The target was an N-acetyltransferase domain-containing protein from Actinomycetes: MGRYLNRPASSGEVNDAMGSDPNHDLVPPNGLFLLARVAGRPVGCVGLRLLVPDIAEIKRMYVRPEVRGLGLGADLLAAAEDAAHALGATRTRLDTRHDLVEARRLYASHGYVEIPPYSDNPYADHWFEKRLA

The starting nanobody, numbered sequentially along its chain, was: QVQLQESGGGLVQPGGSLRLSCAASGSVSGIRHMGWYRQDPGKGRELVALISRSGFSFYAGSVKGRFTISRDNAKNTVYLEMSSLKPEDTAVYYCNARVRRSAYSNEGFWGQGTQVTVSS

Computed backbone of the complex, before any changes:
């Protein structure tokens, strides 16, 4: 399954991702799921989870097409990093598909460095890590 | 340097409402986002809600639909409207502001914390 950034998603798909995700480690105390809103309307999301106490993984980042280019991706990334730091992590990791050029550009411009694979995600082609301040 | 002053905490019954306020002063032009974390003793601080300079509001799944964050730009103040409060919302709530320092580094500023207690 690819990342949501490659196609339009309805508000139902954003809400379903929160409600239908069988992976409960995106919940406290060792995880978090963030829903982004504009004027009360859901427009994006991101999740994070601790892989180990010191390292968090950012996943399920999604931005609705109608708000792309408005800085939401950068805001989501920053919010997830800040939340991970507050949970005690000093590094964040993420993966992406090679064809998600905008996501890779976002990560590079926010201090992410490519690293060897840390997971067996069959939909990932690139793995990244950032040291948090 | 950013200073944060919180208010609005207190004791409330389950199902009740509270409004937290956090006024920012000092070097506020660099603030990238402001918001609220909460903390139980001996645990890390859990992000509750934040609002970015771009105007997006972010909410943790645990408070979806019950809390609303807003900003009064003229007063450099953010508000957290909390409704349908549950005993599980009992915590110290901390205001936080993040200031961009470089391409990949932010500095965080914290308020002193305000106690929210939800108990019958």
């Amino acid at each position: 399954m690819g990342r949501y950034l490659n196609r339009p998603a309805s508000s139902g798909e954003v809400n379903d991702a929160m409600g239908s995700d069988p992976n409960h480690d995106l919940v406290p105390p060792n995880g978090l799921f963030l829903l982004a809103r504009v004027a009360g309307r859901p427009v994006g999301c991101v999740g994070l989870r601790l892989l180990v106490p010191d390292i968090a993984e950012i996943k399920r980042m999604y931005v609705r097409p109608e708000v792309r280019g408005l800085g939401l991706g950068a805001d989501l990334l920053a919010a997830a990093e800040d939340a991970a730091h507050a949970l005690g992590a000093t590094r964040t990791r993420l993966d992406t598909r090679h064809d998600l050029v905008e996501a890779r550009r976002l990560y590079a411009s926010h201090g992410y460095v490519e690293i060897p694979p840390y997971s067996d995600n069959p939909y990932a082609d690139h793995w990244f890590e950032k040291r948090l301040a | 340097q950013v200073q944060l002053q919180e208010s609005g905490g207190g004791l409330v019954q389950p199902g009740g409402s509270l409004r937290l306020s956090c006024a920012a002063s000092g070097s506020v032009s660099g603030i990238r986002h402001m918001g609220w974390y909460r903390q139980d003793p001996g645990k890390g601080r859990e992000l509750v809600a934040l609002i970015s300079r771009s105007g997006f509001s972010f909410y943790a799944g645990s408070v979806k639909g019950r809390f609303t964050i807003s900003r009064d730009n003229a007063k450099n103040t953010v508000y957290l409207e909390m409704s349908s409060l549950k005993p599980e919302d009992t915590a110290v709530y901390y205001c936080n502001a993040r200031v961009r320092r470089s391409a990949y580094s932010n500095e965080g500023f914290w308020g002193q914390g305000t106690q929210v207690t939800v108990s019958s």

All structures and outcomes were computed rather than measured, with each effect inferred by comparing predicted complexes.

## Variant 1: Y59P/S105R

The Y59P/S105R variant was predicted to bind far more weakly than the starting design, which remained the incumbent. Binder Y59, in CDR2, had formed a backbone hydrogen bond with target strand residue L35 and rested against R37, whereas CDR3 residue S105 only grazed target A133. The variant could not be placed reliably. Proline lacks an amide hydrogen and may have disrupted the backbone pairing.

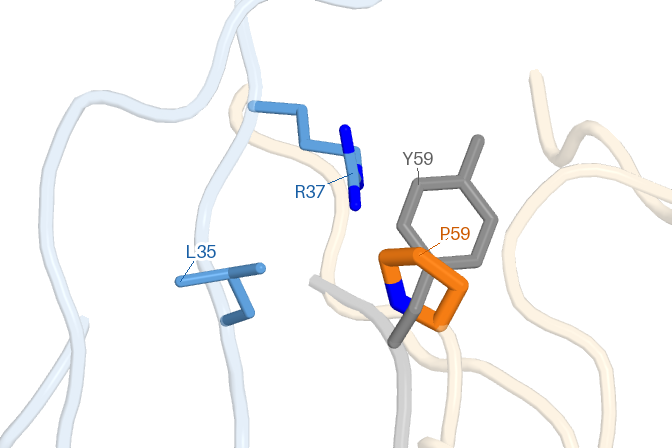
Y59P near target L35 and R37, with the old side chain gray, the new one orange and target residues blue. Only one of the repeated predictions is pictured each time, with dashes for its possible hydrogen bonds; a bond that most other predictions lack is treated as absent in the text.

## Variant 2: S54R/N106T

With S54R/N106T, the incumbent was outperformed in predicted binding, and both mutations were carried forward. In CDR2, S54 had hydrogen-bonded to target helix residue D75. R54 instead formed a salt bridge with it and lay against G71, a plausible benefit of a long, positive side chain. CDR3 position 106, previously without a steady contact, now brushed target D82. Binder Y104 gained contact with target H110, while binder F56 lost target V43.

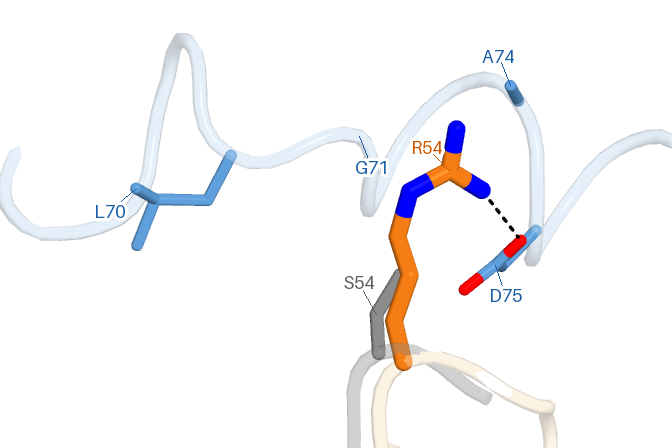
S54R with target L70, G71, A74 and D75.

## Variant 3: F58I/T106Y

The modelled interface for F58I/T106Y was better than the incumbent's, and this variant took its place. CDR2 residue F58 had contacted target A36, L72, D75 and L76. I58 gave up L72 but added L34 and A79, suggesting that a branched aliphatic chain suited this largely nonpolar patch between strand and helix. Position 106 exchanged a marginal contact with target D82 for one with A133. Neither mutation was tested alone.

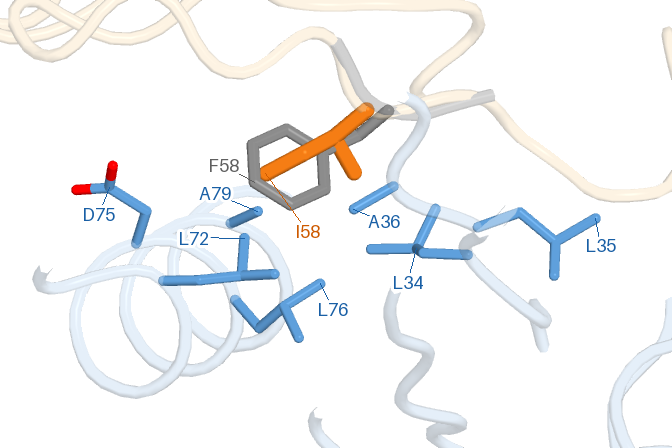
F58I among target L34, A36, L72, D75, L76 and A79.

## Variant 4: R32F/S52D

In the R32F/S52D variant, the predicted interaction was greatly weakened. CDR1 position 32 had no steady contact before or after. CDR2 residue S52 had hydrogen-bonded to target D75, and D52 put a probably repulsive negative charge beside it. Despite a few gains elsewhere, the binder framework lost its hold on the helix: Y37 and R45 released target A86, and L47 released A83.

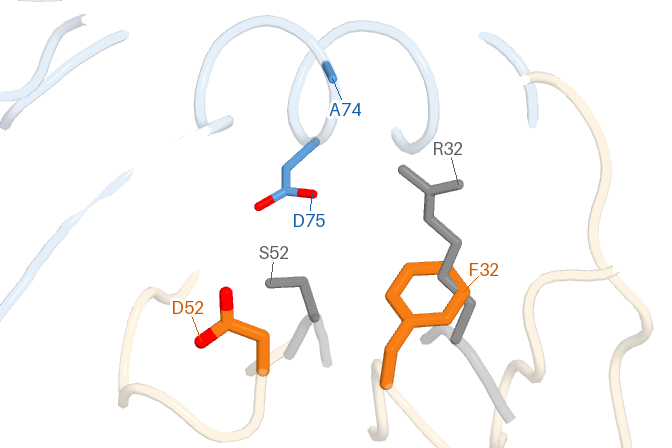
S52D and R32F, with target A74 and D75.

## Variant 5: S52T/R54D

For S52T/R54D, computed binding became much worse, and the pose shifted. Both binder positions lost target D75: T52 only skimmed D82, A83 and A86, while D54 sat against A79, near the like charge of D82. The same framework contacts disappeared. Charge reversal beside an acidic helix was a likely contributor.

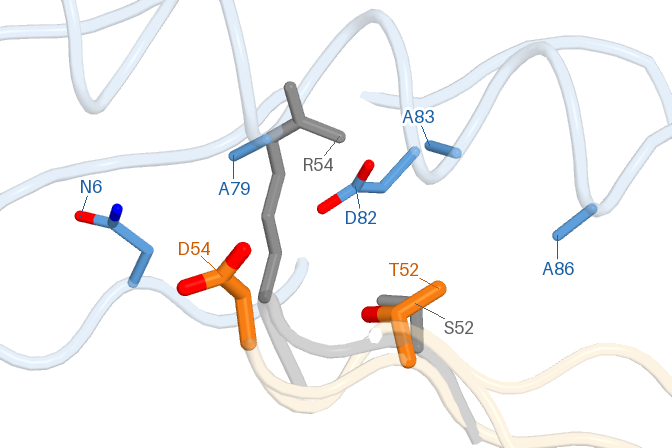
R54D and S52T near target A79, D82, A83 and A86, with the old binder laid onto the new pose.

## Variant 6: R32P/I58F

The R32P/I58F variant was a far weaker binder than the incumbent in the prediction. The restored F58 regained target L72 and lost L34, while binder position 32 still made no steady contact. These modest differences did not explain so large a decline, although proline may have altered the shape of CDR1.

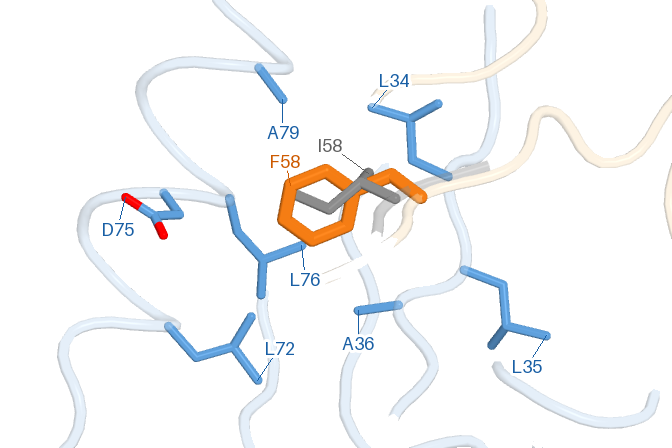
I58F among target L34, A36, L72, D75, L76 and A79.

## Variant 7: R32M/F56Y

Introducing R32M/F56Y left the incumbent the better predicted binder by a wide margin. Binder M32, like R32, had no steady partner. CDR2 residue F56 had packed against target V38, L70 and L72. Y56 left V38 and hydrogen-bonded to D75 and the G71 backbone. New polar contacts apparently did not compensate for the framework again losing target A83 and A86.

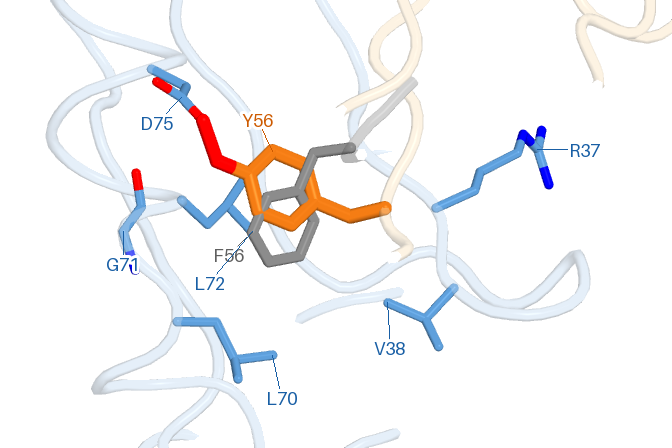
F56Y with target V38, L70, G71, L72 and D75.

## Variant 8: L50T/I58G

The interface computed for L50T/I58G was far poorer than the incumbent's, with no dependable pose. In CDR2, L50 had covered target A79 and I58 the surrounding patch. Shrinking both probably removed much of the central hydrophobic packing.

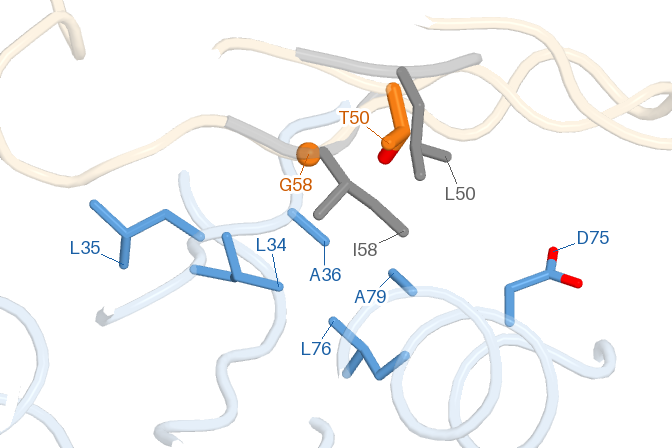
I58G and L50T laid onto the earlier pose, near target L34, A36, L76 and A79.

## Variant 9: S52A/R98K

In the S52A/R98K variant, the modelled interaction was substantially weakened. Binder A52 still touched target D75 but lacked the hydroxyl for hydrogen bonding. In CDR3, K98 kept the salt bridge to target D82 without arginine's packing, and the framework lost target A86. Retaining the charge was therefore not enough in this pairing.

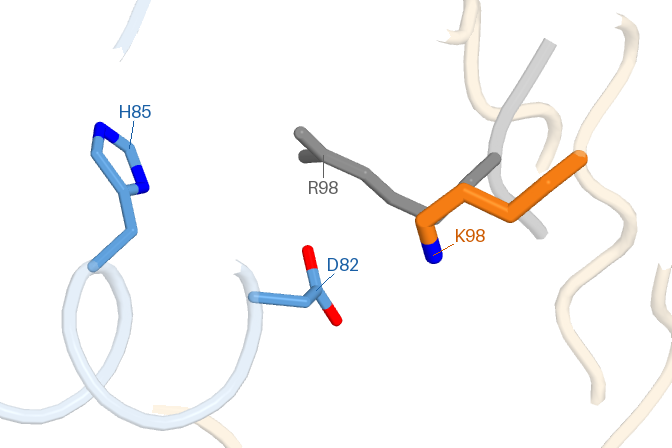
R98K with target D82 and H85.

## Variant 10: F56Y/S57I

With F56Y/S57I, predicted binding fell sharply. CDR2 residue S57 had made a backbone hydrogen bond to target R37, next to the nonpolar contacts of F56. No trustworthy pose emerged, so contacts could not reveal whether the added hydroxyl or the bulkier isoleucine was responsible.

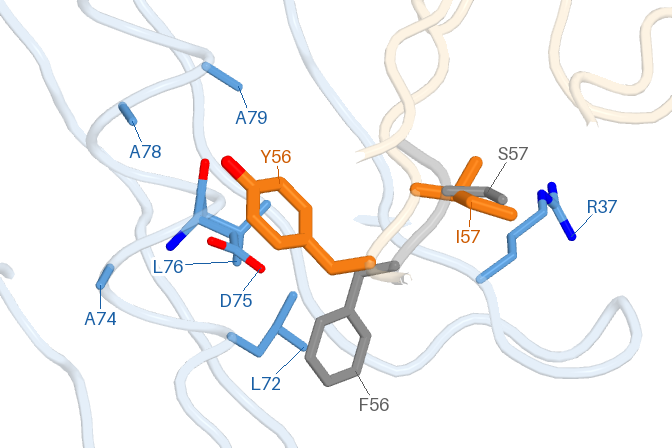
F56Y and S57I laid onto the earlier pose, near target R37, L72 and D75.

## Variant 11: S57V/Y104W

The S57V/Y104W variant was expected to bind much more weakly than the incumbent, and its placement was uncertain. Binder S57 had paired with the target R37 backbone, and CDR3 residue Y104 had lain against target S109, H110 and G111. A second branched residue at 57 hinted at a need for a small one, although the larger tryptophan could also have interfered.

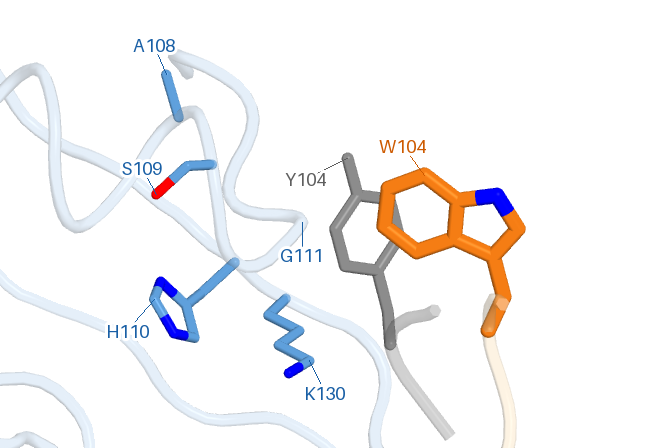
Y104W laid onto the earlier pose, near target S109, H110 and G111.

## Variant 12: F56Y/R98M

Against F56Y/R98M, the incumbent remained by far the better modelled binder. Binder Y56 kept target V38 and L72 but lost L70. Uncharged M98 still touched target D82 but could not form a salt bridge. Either loss could have mattered.

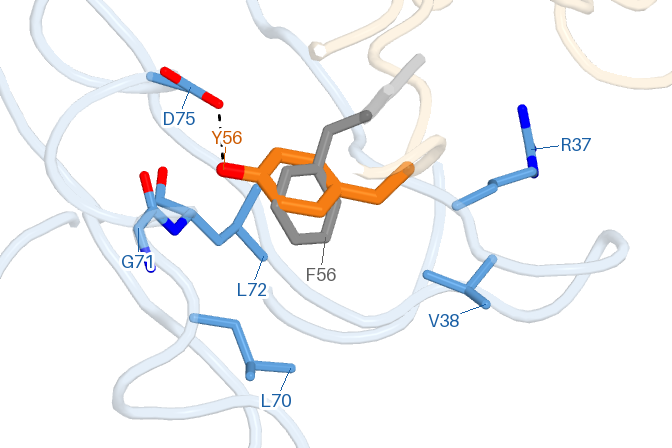
F56Y with target V38, L70 and L72.

## Variant 13: I58R/R98L

The predicted interface for I58R/R98L was much worse than the incumbent's, and no convincing pose was found. The mutations put a charge where binder I58 had met target L34, A36 and L76, and removed the charge that had paired with target D82. Both plausibly mismatched the local surface.

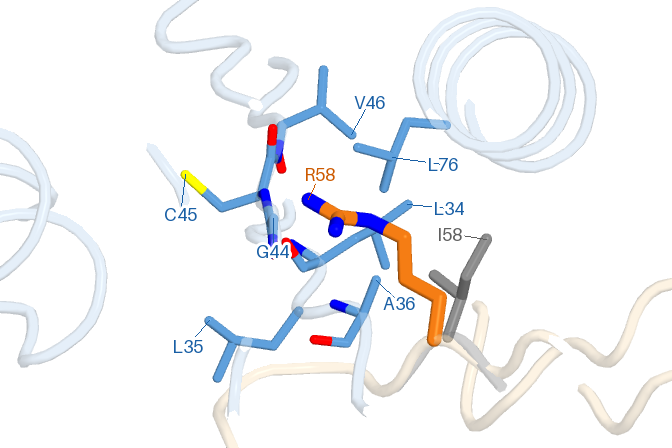
I58R laid onto the earlier pose, near target L34, A36 and L76.

## Variant 14: S52H/I58V

In the S52H/I58V variant, the computed interaction was severely weakened, leaving the pose unresolved. Histidine may have been too bulky where binder S52 had bonded to target D75, and valine may have underfilled the patch occupied by I58.

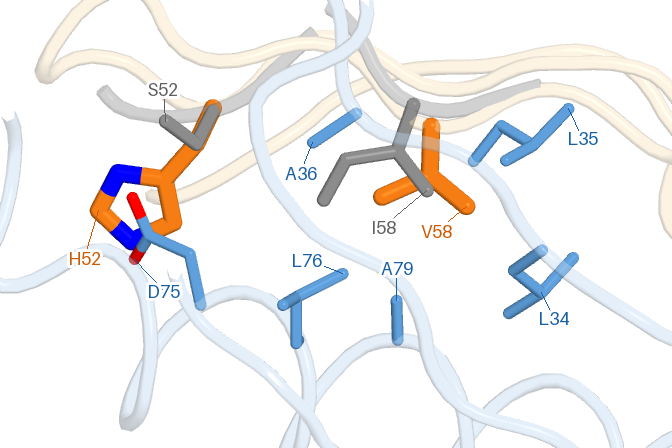
I58V and S52H laid onto the earlier pose, near target L34, A36, D75, L76 and A79.

## Variant 15: S52R/Y104S

For S52R/Y104S, predicted binding dropped markedly, even though binder R52 formed a salt bridge with target D75 and a hydrogen bond to the L70 backbone. S104 kept only target H110 of the tyrosine's contacts, and the framework lost target A83 and A86. The long arginine may have disturbed the binder's seating, or the missing ring may have loosened CDR3.

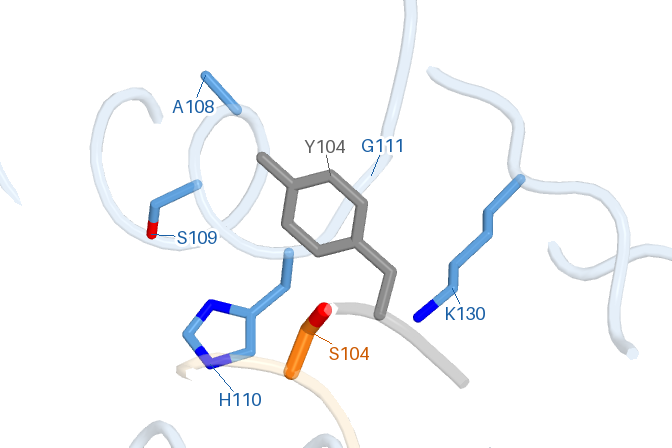
Y104S with target S109, H110 and G111.

## Variant 16: I58F/R98M

With I58F/R98M, the incumbent was again far ahead in predicted binding, and the variant had no reliable pose. Phenylalanine at binder position 58 had been compatible with docking in the starting design, making loss of the salt bridge between binder R98 and target D82 a plausible, though unisolated, cause.

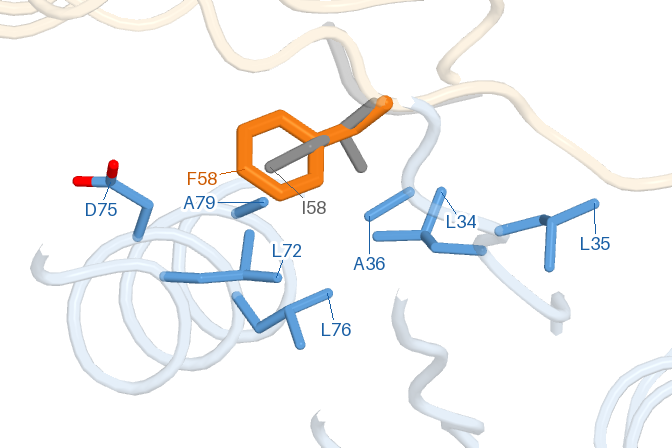
I58F near target L34, A36, L72, L76 and A79.

## Final design and target preferences

The best design overall was variant 3, which carried S54R/F58I/N106Y relative to the start and was predicted to bind far better, with a confidently modelled interface.

Its sequence was: QVQLQESGGGLVQPGGSLRLSCAASGSVSGIRHMGWYRQDPGKGRELVALISRRGFSIYAGSVKGRFTISRDNAKNTVYLEMSSLKPEDTAVYYCNARVRRSAYSYEGFWGQGTQVTVSS

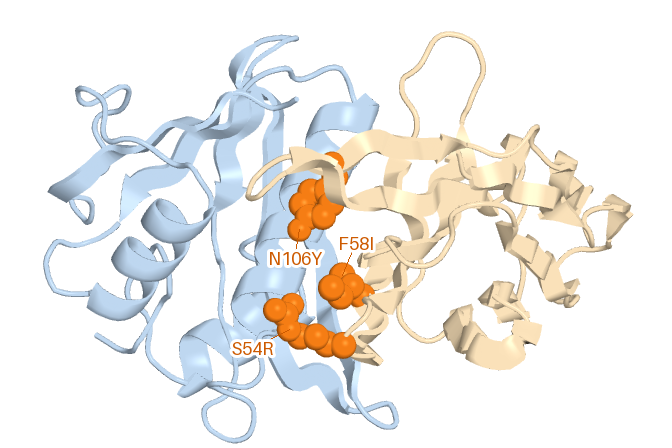
The final complex, with the target pale blue, the binder pale orange and side chains differing from the start as orange spheres.

Because mutations came in pairs, preferences at single positions remained inferences. The predictions favored a binder spanning the target's F33–R37 strand and neighboring helix. Binder S57, Y59 and G61 paired with the strand backbone, while L47, L50, F56 and I58 supplied nonpolar packing. The helix's acidic residues were best met by a small hydroxyl at binder position 52 and arginine at 54 for target D75, and by arginine at 98 for target D82. Binder Y104 provided an aromatic contact with target S109–G111.

The predictions disfavored variants with acidic residues facing this helix, proline or branched replacements in the strand-pairing segment at 57 and 59, tyrosine at 56, or a smaller or charged residue at 58. Every variant replacing binder R32, S52 or R98 fared much worse, although R32 had no steady contact in the final design. Extra polar contacts never compensated for losing the framework's hold on target A83 and A86.